Researcher: The target is a terminase from a viral metagenome, possibly just one domain of it.

Target sequence: MATDSYTYGLSREEGQRLLVYRRALSAARTLLPHSPATHEVTAALSLALLDLLNLRDERRRDESRHQEEEHVEAMREEASRG

Starting nanobody, numbered sequentially along the chain: QVQLQESGGGLVQAGGSLRLSCAASGSTFSSSLMGWYRQAPGKQRELLASISPDGIAGYADSVKDRFTISRDNAKNTVYLQINSLKPEDTAVYYCNSLKPLNPYRLVSYWGQGTQVTVSS

A model of the two together, with the target as the first chain:
Amino acid sequence: MATDSYTYGLSREEGQRLLVYRRALSAARTLLPHSPATHEVTAALSLALLDLLNLRDERRRDESRHQEEEHVEAMREEASRG
Amino acid sequence: QVQLQESGGGLVQAGGSLRLSCAASGSTFSSSLMGWYRQAPGKQRELLASISPDGIAGYADSVKDRFTISRDNAKNTVYLQINSLKPEDTAVYYCNSLKPLNPYRLVSYWGQGTQVTVSS
């Protein structure tokens, strides 16, 4: 039985957006821990985070494919200079 | 290291219900944000529901009021109850576990998926 795992390194912009989301979530939980508004904010931020990472996975897979294509082209060019 | 195993999928008639389970092993499950996704052939993987470490659930509009996510931290298991199933719910359903390490690093784990097929 195998489970895929990924460790994401985030850009500065992505990390700042995540930090803003995490701080807002923490503040909502601290100030209004059982209110319907706190639950709604928590749910919205959790969905947004997971949705962002799903989109990031798609971009990361695209970037990896492009990098591999560039690597293959660079090796082809180096061989032709010889 | 974390392993996720989805179960509970199968063939069901439209209008029916299934309960999907995702058992986690080997990690601090209680601190993880858990999510359920699905992917039908030829389509983008779609987030359905999330549940925070302290049990706060969120739902995509497409499944709101039909799906219910829950977690049992003592059993390291997250559940997805899927009701009033429609043929368009046919997909492979995936469990995801996300643990933030710091603002710039996240670790996620994916299960292998469980097939749900809804017949008309």

Modeller: All structures and outcomes here are computed predictions, with no experimental check.

Researcher: What does the nanobody gain or lose from A57→V + R105→Y, in CDR2 and CDR3?

Modeller: Predicted binding is essentially unchanged. Valine, like alanine, only grazes target A43. Tyrosine rests against target T7 and G9, on a strand the arginine hardly reached, and binder I56 picks up A43. These additions apparently count for little, and the starting design remains the template for the next step.

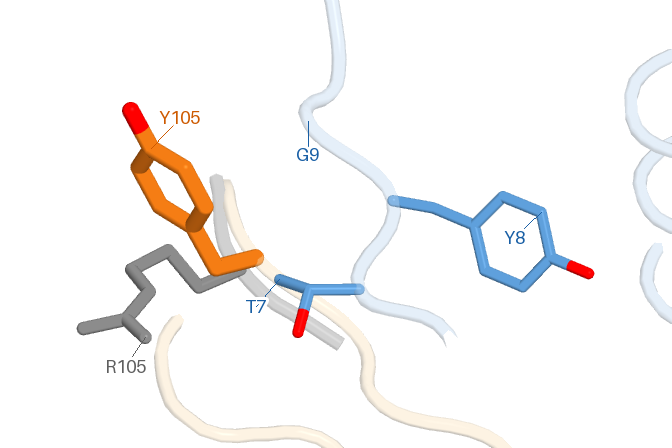
R105→Y beside target T7, Y8 and G9, with the old side chain in gray, the new one in orange and target residues in blue. The close-ups each come from a single predicted structure, whose polar contacts are dashed; only those that persist from model to model count as bonds in the text.

Researcher: What about Y104→K + S108→D, both in CDR3?

Modeller: The calculation strongly disfavors them. In the template, binder Y104 and S108 form backbone hydrogen bonds with target L10 and Y6, pairing CDR3 with the target's strand. They also hydrogen-bond to target Q16 and Y8, respectively. The variant has no reliable placement, so new charges may suit this stretch poorly, though either substitution could be responsible.

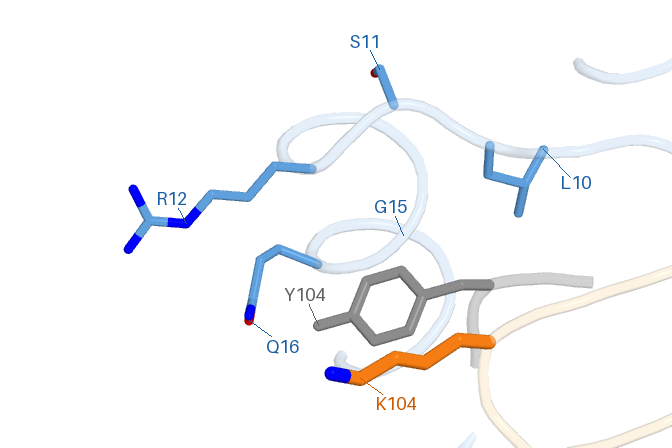
Y104→K, laid onto the template's pose, near target L10, G15 and Q16.

Researcher: And S50→N + D54→A in CDR2?

Modeller: Predicted binding is sharply reduced, and the model cannot settle on a complex. Alanine cannot keep binder D54's salt bridge to target R29. Asparagine puts a larger polar group where serine skims a mostly nonpolar helix face, at target A43, S46, L47 and L50. Both are plausible costs.

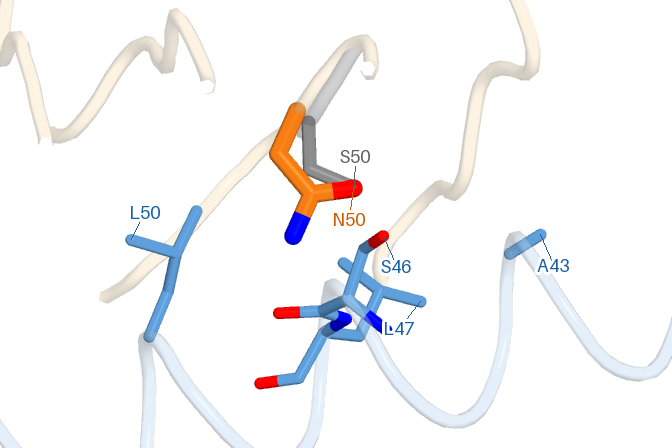
S50→N, overlaid on the template's pose, with target A43, S46, L47 and L50.

Researcher: How does L33→F + D54→Y fare?

Modeller: The modelled interaction gets much weaker, with no dependable binding geometry. Binder L33, in CDR1, sits against target S46 and L50, where a rigid ring might not fit. Tyrosine also removes the charge that pairs with target R29.

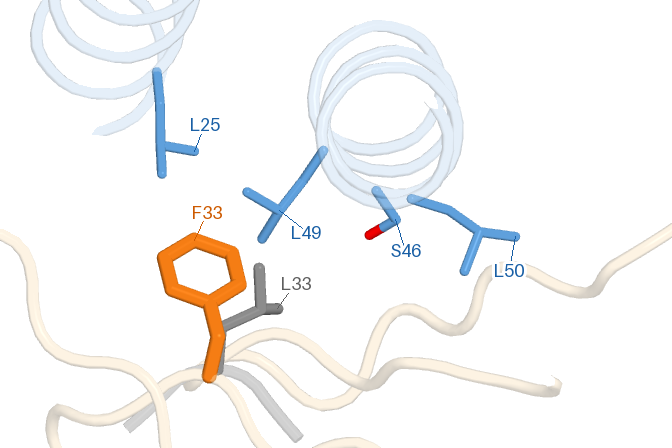
L33→F among target L25, S46, L49 and L50.

Researcher: Next is S52→Y + L106→Q, in CDR2 and CDR3.

Modeller: That pair is disfavored by the calculation, and its placement is uncertain. Binder S52 lightly brushes target T42 and S46, while L106 bonds to the backbone of target Y8 and nestles against Y8, L10 and L53. Tyrosine may crowd the helix, or glutamine may suit that hydrophobic patch poorly.

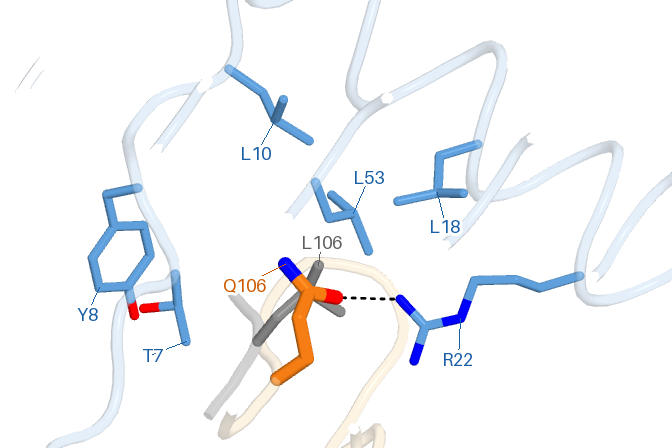
L106→Q with target Y8, L10, L18, R22 and L53.

Researcher: What happens with G58→D + P103→G?

Modeller: Predicted binding falls steeply, and no convincing arrangement emerges. Binder G58, in CDR2, lies just by target A43 and L47, unpromising company for a carboxylate. In CDR3, P103 leans on target L19, and glycine would give up both that side chain and proline's rigidity.

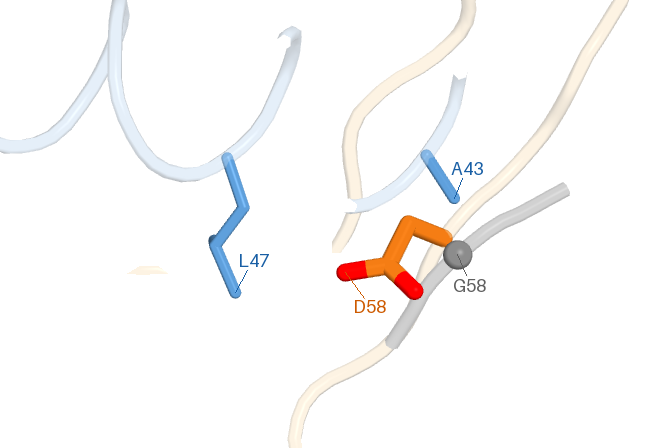
G58→D next to target A43 and L47.

Researcher: And L33→V + G58→L?

Modeller: The calculation again comes out heavily against the variant and cannot place it reliably. Valine shortens the side chain reaching target S46 and L50, while leucine adds bulk by A43 and L47. Since both charged and nonpolar replacements for binder G58 occur in disfavored pairs, space may be tight there, but neither is tested alone.

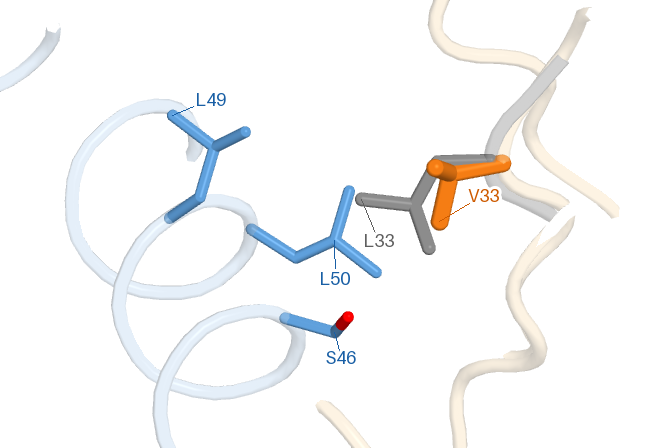
L33→V, superimposed on the template's pose, facing target S46, L49 and L50.

Researcher: What comes of P53→E + L106→S?

Modeller: Predicted binding stays about the same, so the template is kept. In CDR2, glutamate forms a salt bridge with target R29, where proline had no lasting contact. Serine abandons leucine's packing and its backbone bond to target Y8, and instead hydrogen-bonds to target R22, as does the backbone of binder N102. Binder Y104, S108 and W110 also lose their backbone pairing. The new polar contacts may offset those losses, so a similar outcome can conceal a quite different interface.

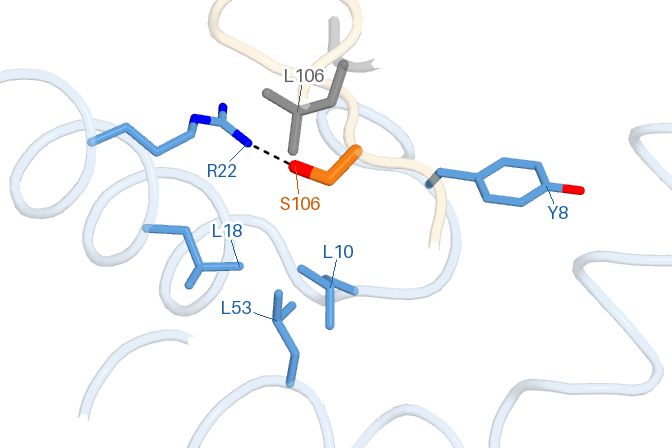
L106→S amid target Y8, L10, L18, R22 and L53.

Researcher: How about S50→W + L106→I?

Modeller: The modelled interaction gets stronger, and this becomes the template. Tryptophan lies against target L47 and L50, which serine hardly touched. Isoleucine retains the backbone bond to target Y8 and the packing on Y8 and L10, while trading L53 for L52. Nearby, binder Y37 switches its hydrogen bond from target L50 to N54, and binder R45 loses one to N54. Covering the helix's leucines with a broad ring is a likely benefit, though the two substitutions cannot be separated.

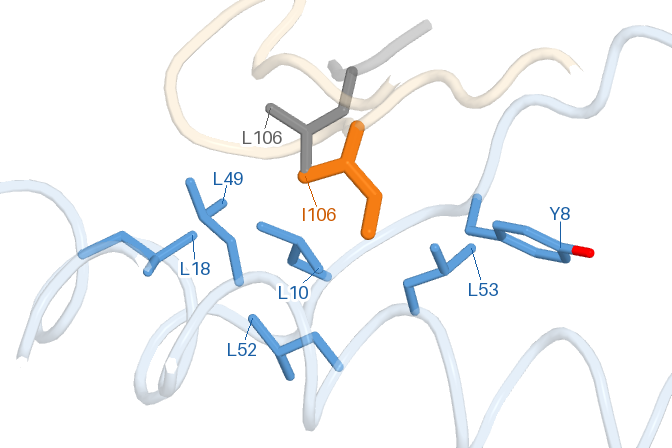
L106→I with target Y8, L10, L18, L49, L52 and L53.

Researcher: On that template, what does S52→D + P100→I do?

Modeller: It greatly reduces predicted binding and leaves the docking uncertain. Aspartate brings a charge close to target T42 and S46, where shedding water could be costly. Isoleucine replaces a CDR3 proline resting on target L49 and might alter the loop's shape.

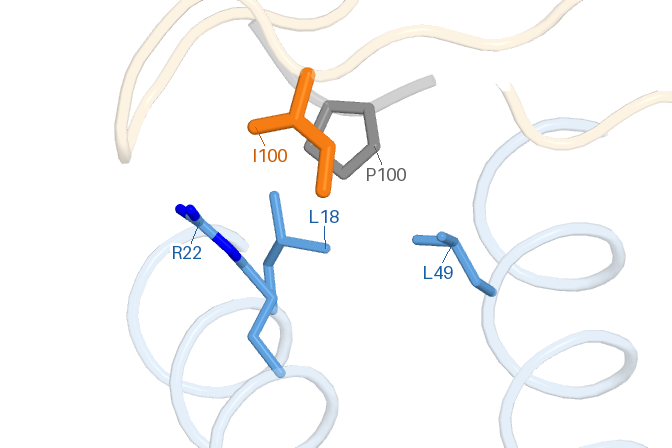
P100→I near target L18, R22 and L49.

Researcher: And S52→F + I56→P, both in CDR2?

Modeller: They are strongly disfavored, with no trustworthy modelled complex. Binder I56 covers target H39 and T42, and proline could disturb both that contact and the loop backbone. Phenylalanine is also far larger than serine. Each replacement of binder S52 so far belongs to a disfavored pair, which suggests limited room without proving it.

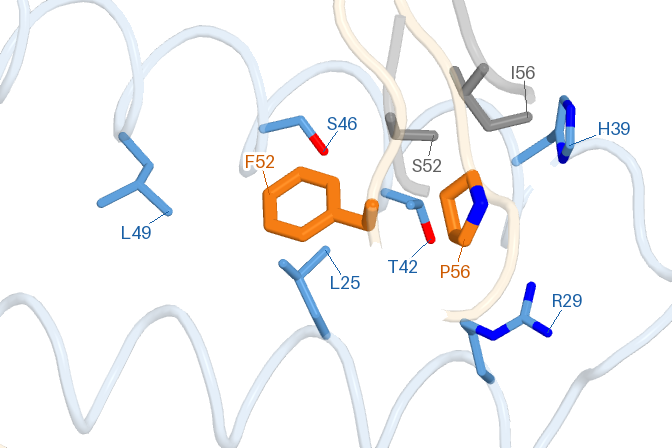
S52→F + I56→P with target R29, H39, T42 and S46.

Researcher: What about P100→M + R105→I in CDR3?

Modeller: Predicted binding is improved, and both carry forward. Proline touched target L49, whereas the long, flexible methionine reaches L18 and R22. Isoleucine only skims target T7, Y8 and L10, where arginine packed on T7, and binder P103 gains contact with target G15 and L19. Methionine's reach may help, as may isoleucine's preference for an extended backbone.

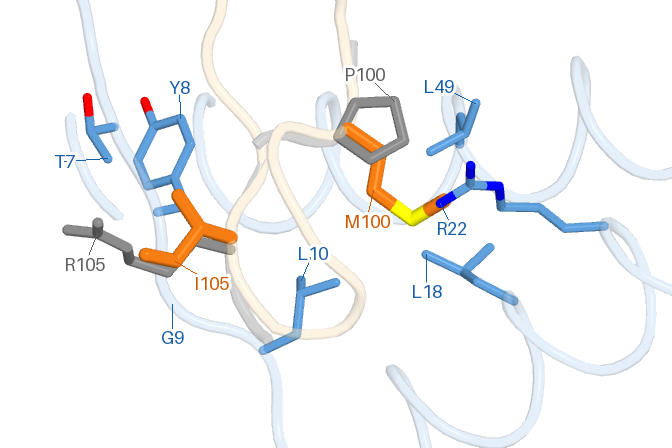
P100→M + R105→I alongside target T7, Y8, L10, L18, R22 and L49.

Researcher: How does the model treat L98→F + Y109→F, also in CDR3?

Modeller: The modelled interaction becomes far weaker, and the nanobody has no assured position. Binder L98 fits against target L49, L50 and L53, a cluster that may not accommodate a ring. Y109 lies on target T3 and S5 and loses only its hydroxyl. Position 98 is the more obvious suspect, but that is an inference.

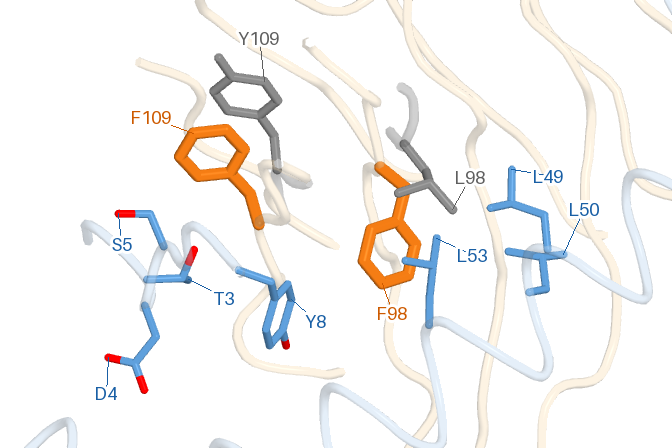
L98→F + Y109→F with target T3, S5, L49, L50 and L53.

Researcher: And L33→I + N102→G, in CDR1 and CDR3?

Modeller: The calculation favors this pair, making it the new template. Isoleucine touches the same target S46, L49 and L50 as leucine, and neither residue at 102 holds a steady contact. Binder Y104 gains target S11 and W110 gains target D57, while P103 leaves G15 and L19. Glycine may let the loop relax, but the contacts offer no clear explanation.

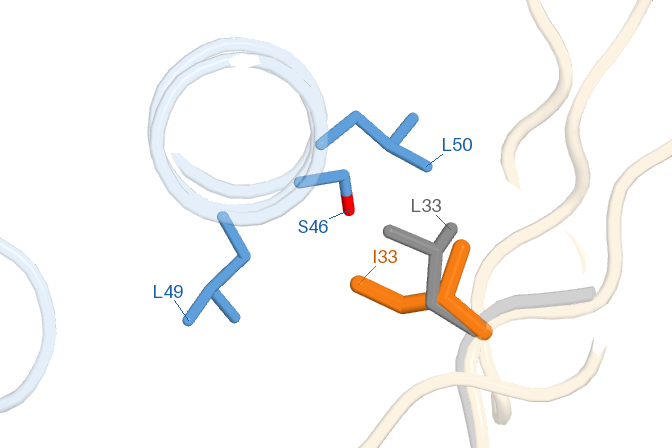
L33→I against target S46, L49 and L50.

Researcher: What follows from L98→N + Y109→Q?

Modeller: Predicted binding is much reduced. Asparagine keeps target L53 but loses L49 and L50, and glutamine keeps target S5 but loses T3. Binder Y37 also lets go of target N54. Despite some added packing by binder I106 and S108, the smaller polar side chains probably cover the target less well, especially its leucine cluster.

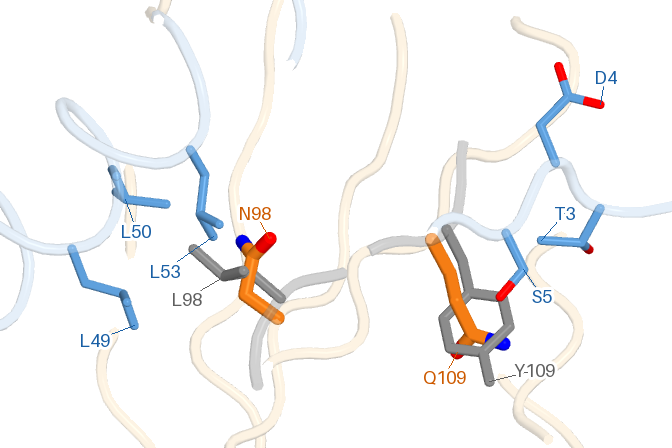
L98→N + Y109→Q beside target T3, S5, L49, L50 and L53.

Researcher: What is the result for M100→Y + I106→F?

Modeller: The modelled interaction gets weaker. Tyrosine keeps methionine's current partners, target L18 and L49, and adds R22. Phenylalanine preserves the backbone bond to target Y8 and the packing on Y8, L10, L52 and L53. Lost contacts therefore do not explain it, though the rings may fit less comfortably than aliphatic chains.

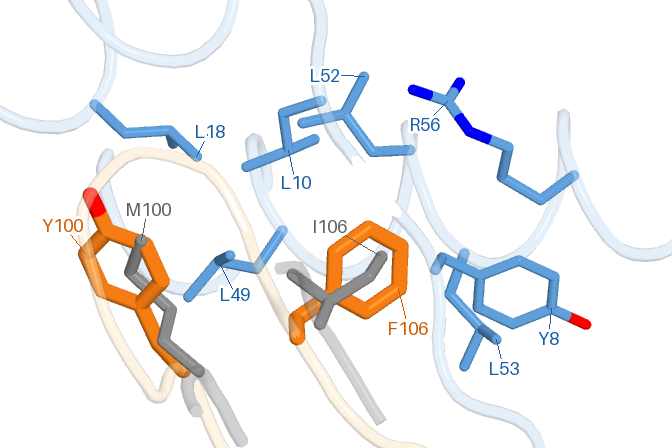
M100→Y + I106→F among target Y8, L10, L18, L49, L52 and L53.

Researcher: And V107→I + S108→T in CDR3?

Modeller: These are heavily disfavored by the calculation, although each adds just one carbon. Isoleucine grazes target Y6 and T7 as valine did. Threonine keeps the backbone bond to target Y6 and the contact with L53, and adds packing on Y6. Nothing in those contacts accounts for so large a drop.

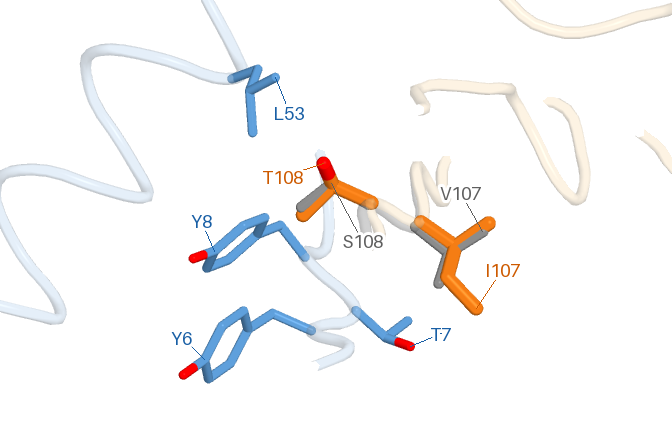
V107→I + S108→T along target Y6, T7, Y8 and L53.

Researcher: What about Y104→D + I105→V?

Modeller: Predicted binding drops substantially. Aspartate holds the backbone bond to target L10 but loses tyrosine's packing on S11, R12 and G15. Valine makes the same faint contacts as isoleucine. Farther off, binder Y37 and W110 lose packing on target N54 and D57. Removing the ring is the likelier cause, consistent with the earlier pair containing Y104→K.

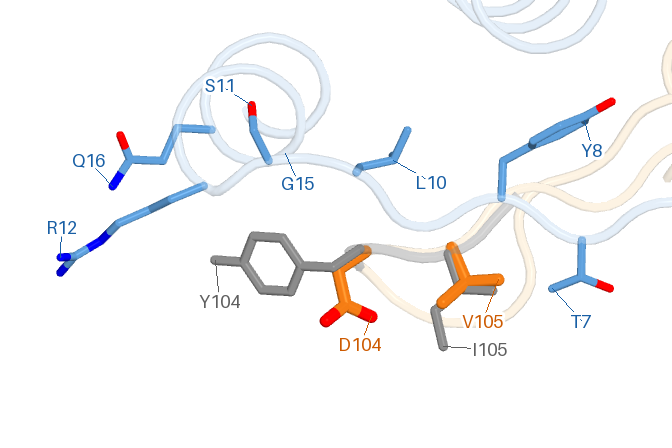
Y104→D + I105→V near target Y8, L10, S11, R12 and G15.

Researcher: Which design comes out best overall?

Modeller: The template carrying L33→I + S50→W + P100→M + N102→G + R105→I + L106→I. Its predicted binding is greatly improved over the start, and its interface is modelled with confidence.

Final sequence: QVQLQESGGGLVQAGGSLRLSCAASGSTFSSSIMGWYRQAPGKQRELLAWISPDGIAGYADSVKDRFTISRDNAKNTVYLQINSLKPEDTAVYYCNSLKMLGPYIIVSYWGQGTQVTVSS

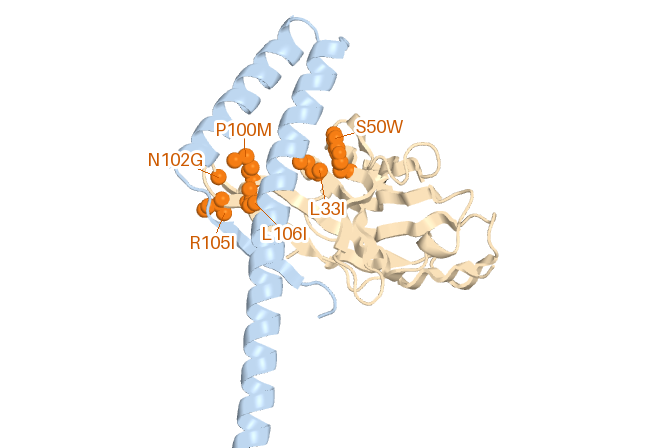
The final complex, with the target in pale blue, the binder in pale orange and the substituted side chains as orange spheres.

Researcher: So what does this target want from a binder?

Modeller: The predictions favor an extended partner for its N-terminal strand, together with hydrophobic cover for its helices. Binder Y104, I106, S108 and framework W110 pair through their backbones with target L10, Y8, Y6 and D4. Along that stretch, the best design has an aromatic ring at 104, a branched aliphatic chain at 106 and a small serine at 108.

Over the helix bearing target L47, L49, L50 and L53, the favored binder residues are aliphatic I33 and L98 and a broad W50, with flexible M100 extending to target L18. Binder I56 covers target H39 and T42. Polar contacts complete the interface, including binder D54 with target R29 and binder Y37 with target N54.

The predictions argue against rings at binder 33, 98, 100 or 106, a polar residue at 98, charge at 104 or 108, extra bulk at 52, 58, 107 or 108, and loss of the acid at 54. Since every step changes two residues, these preferences rest on pairs, and no single substitution's effect is established.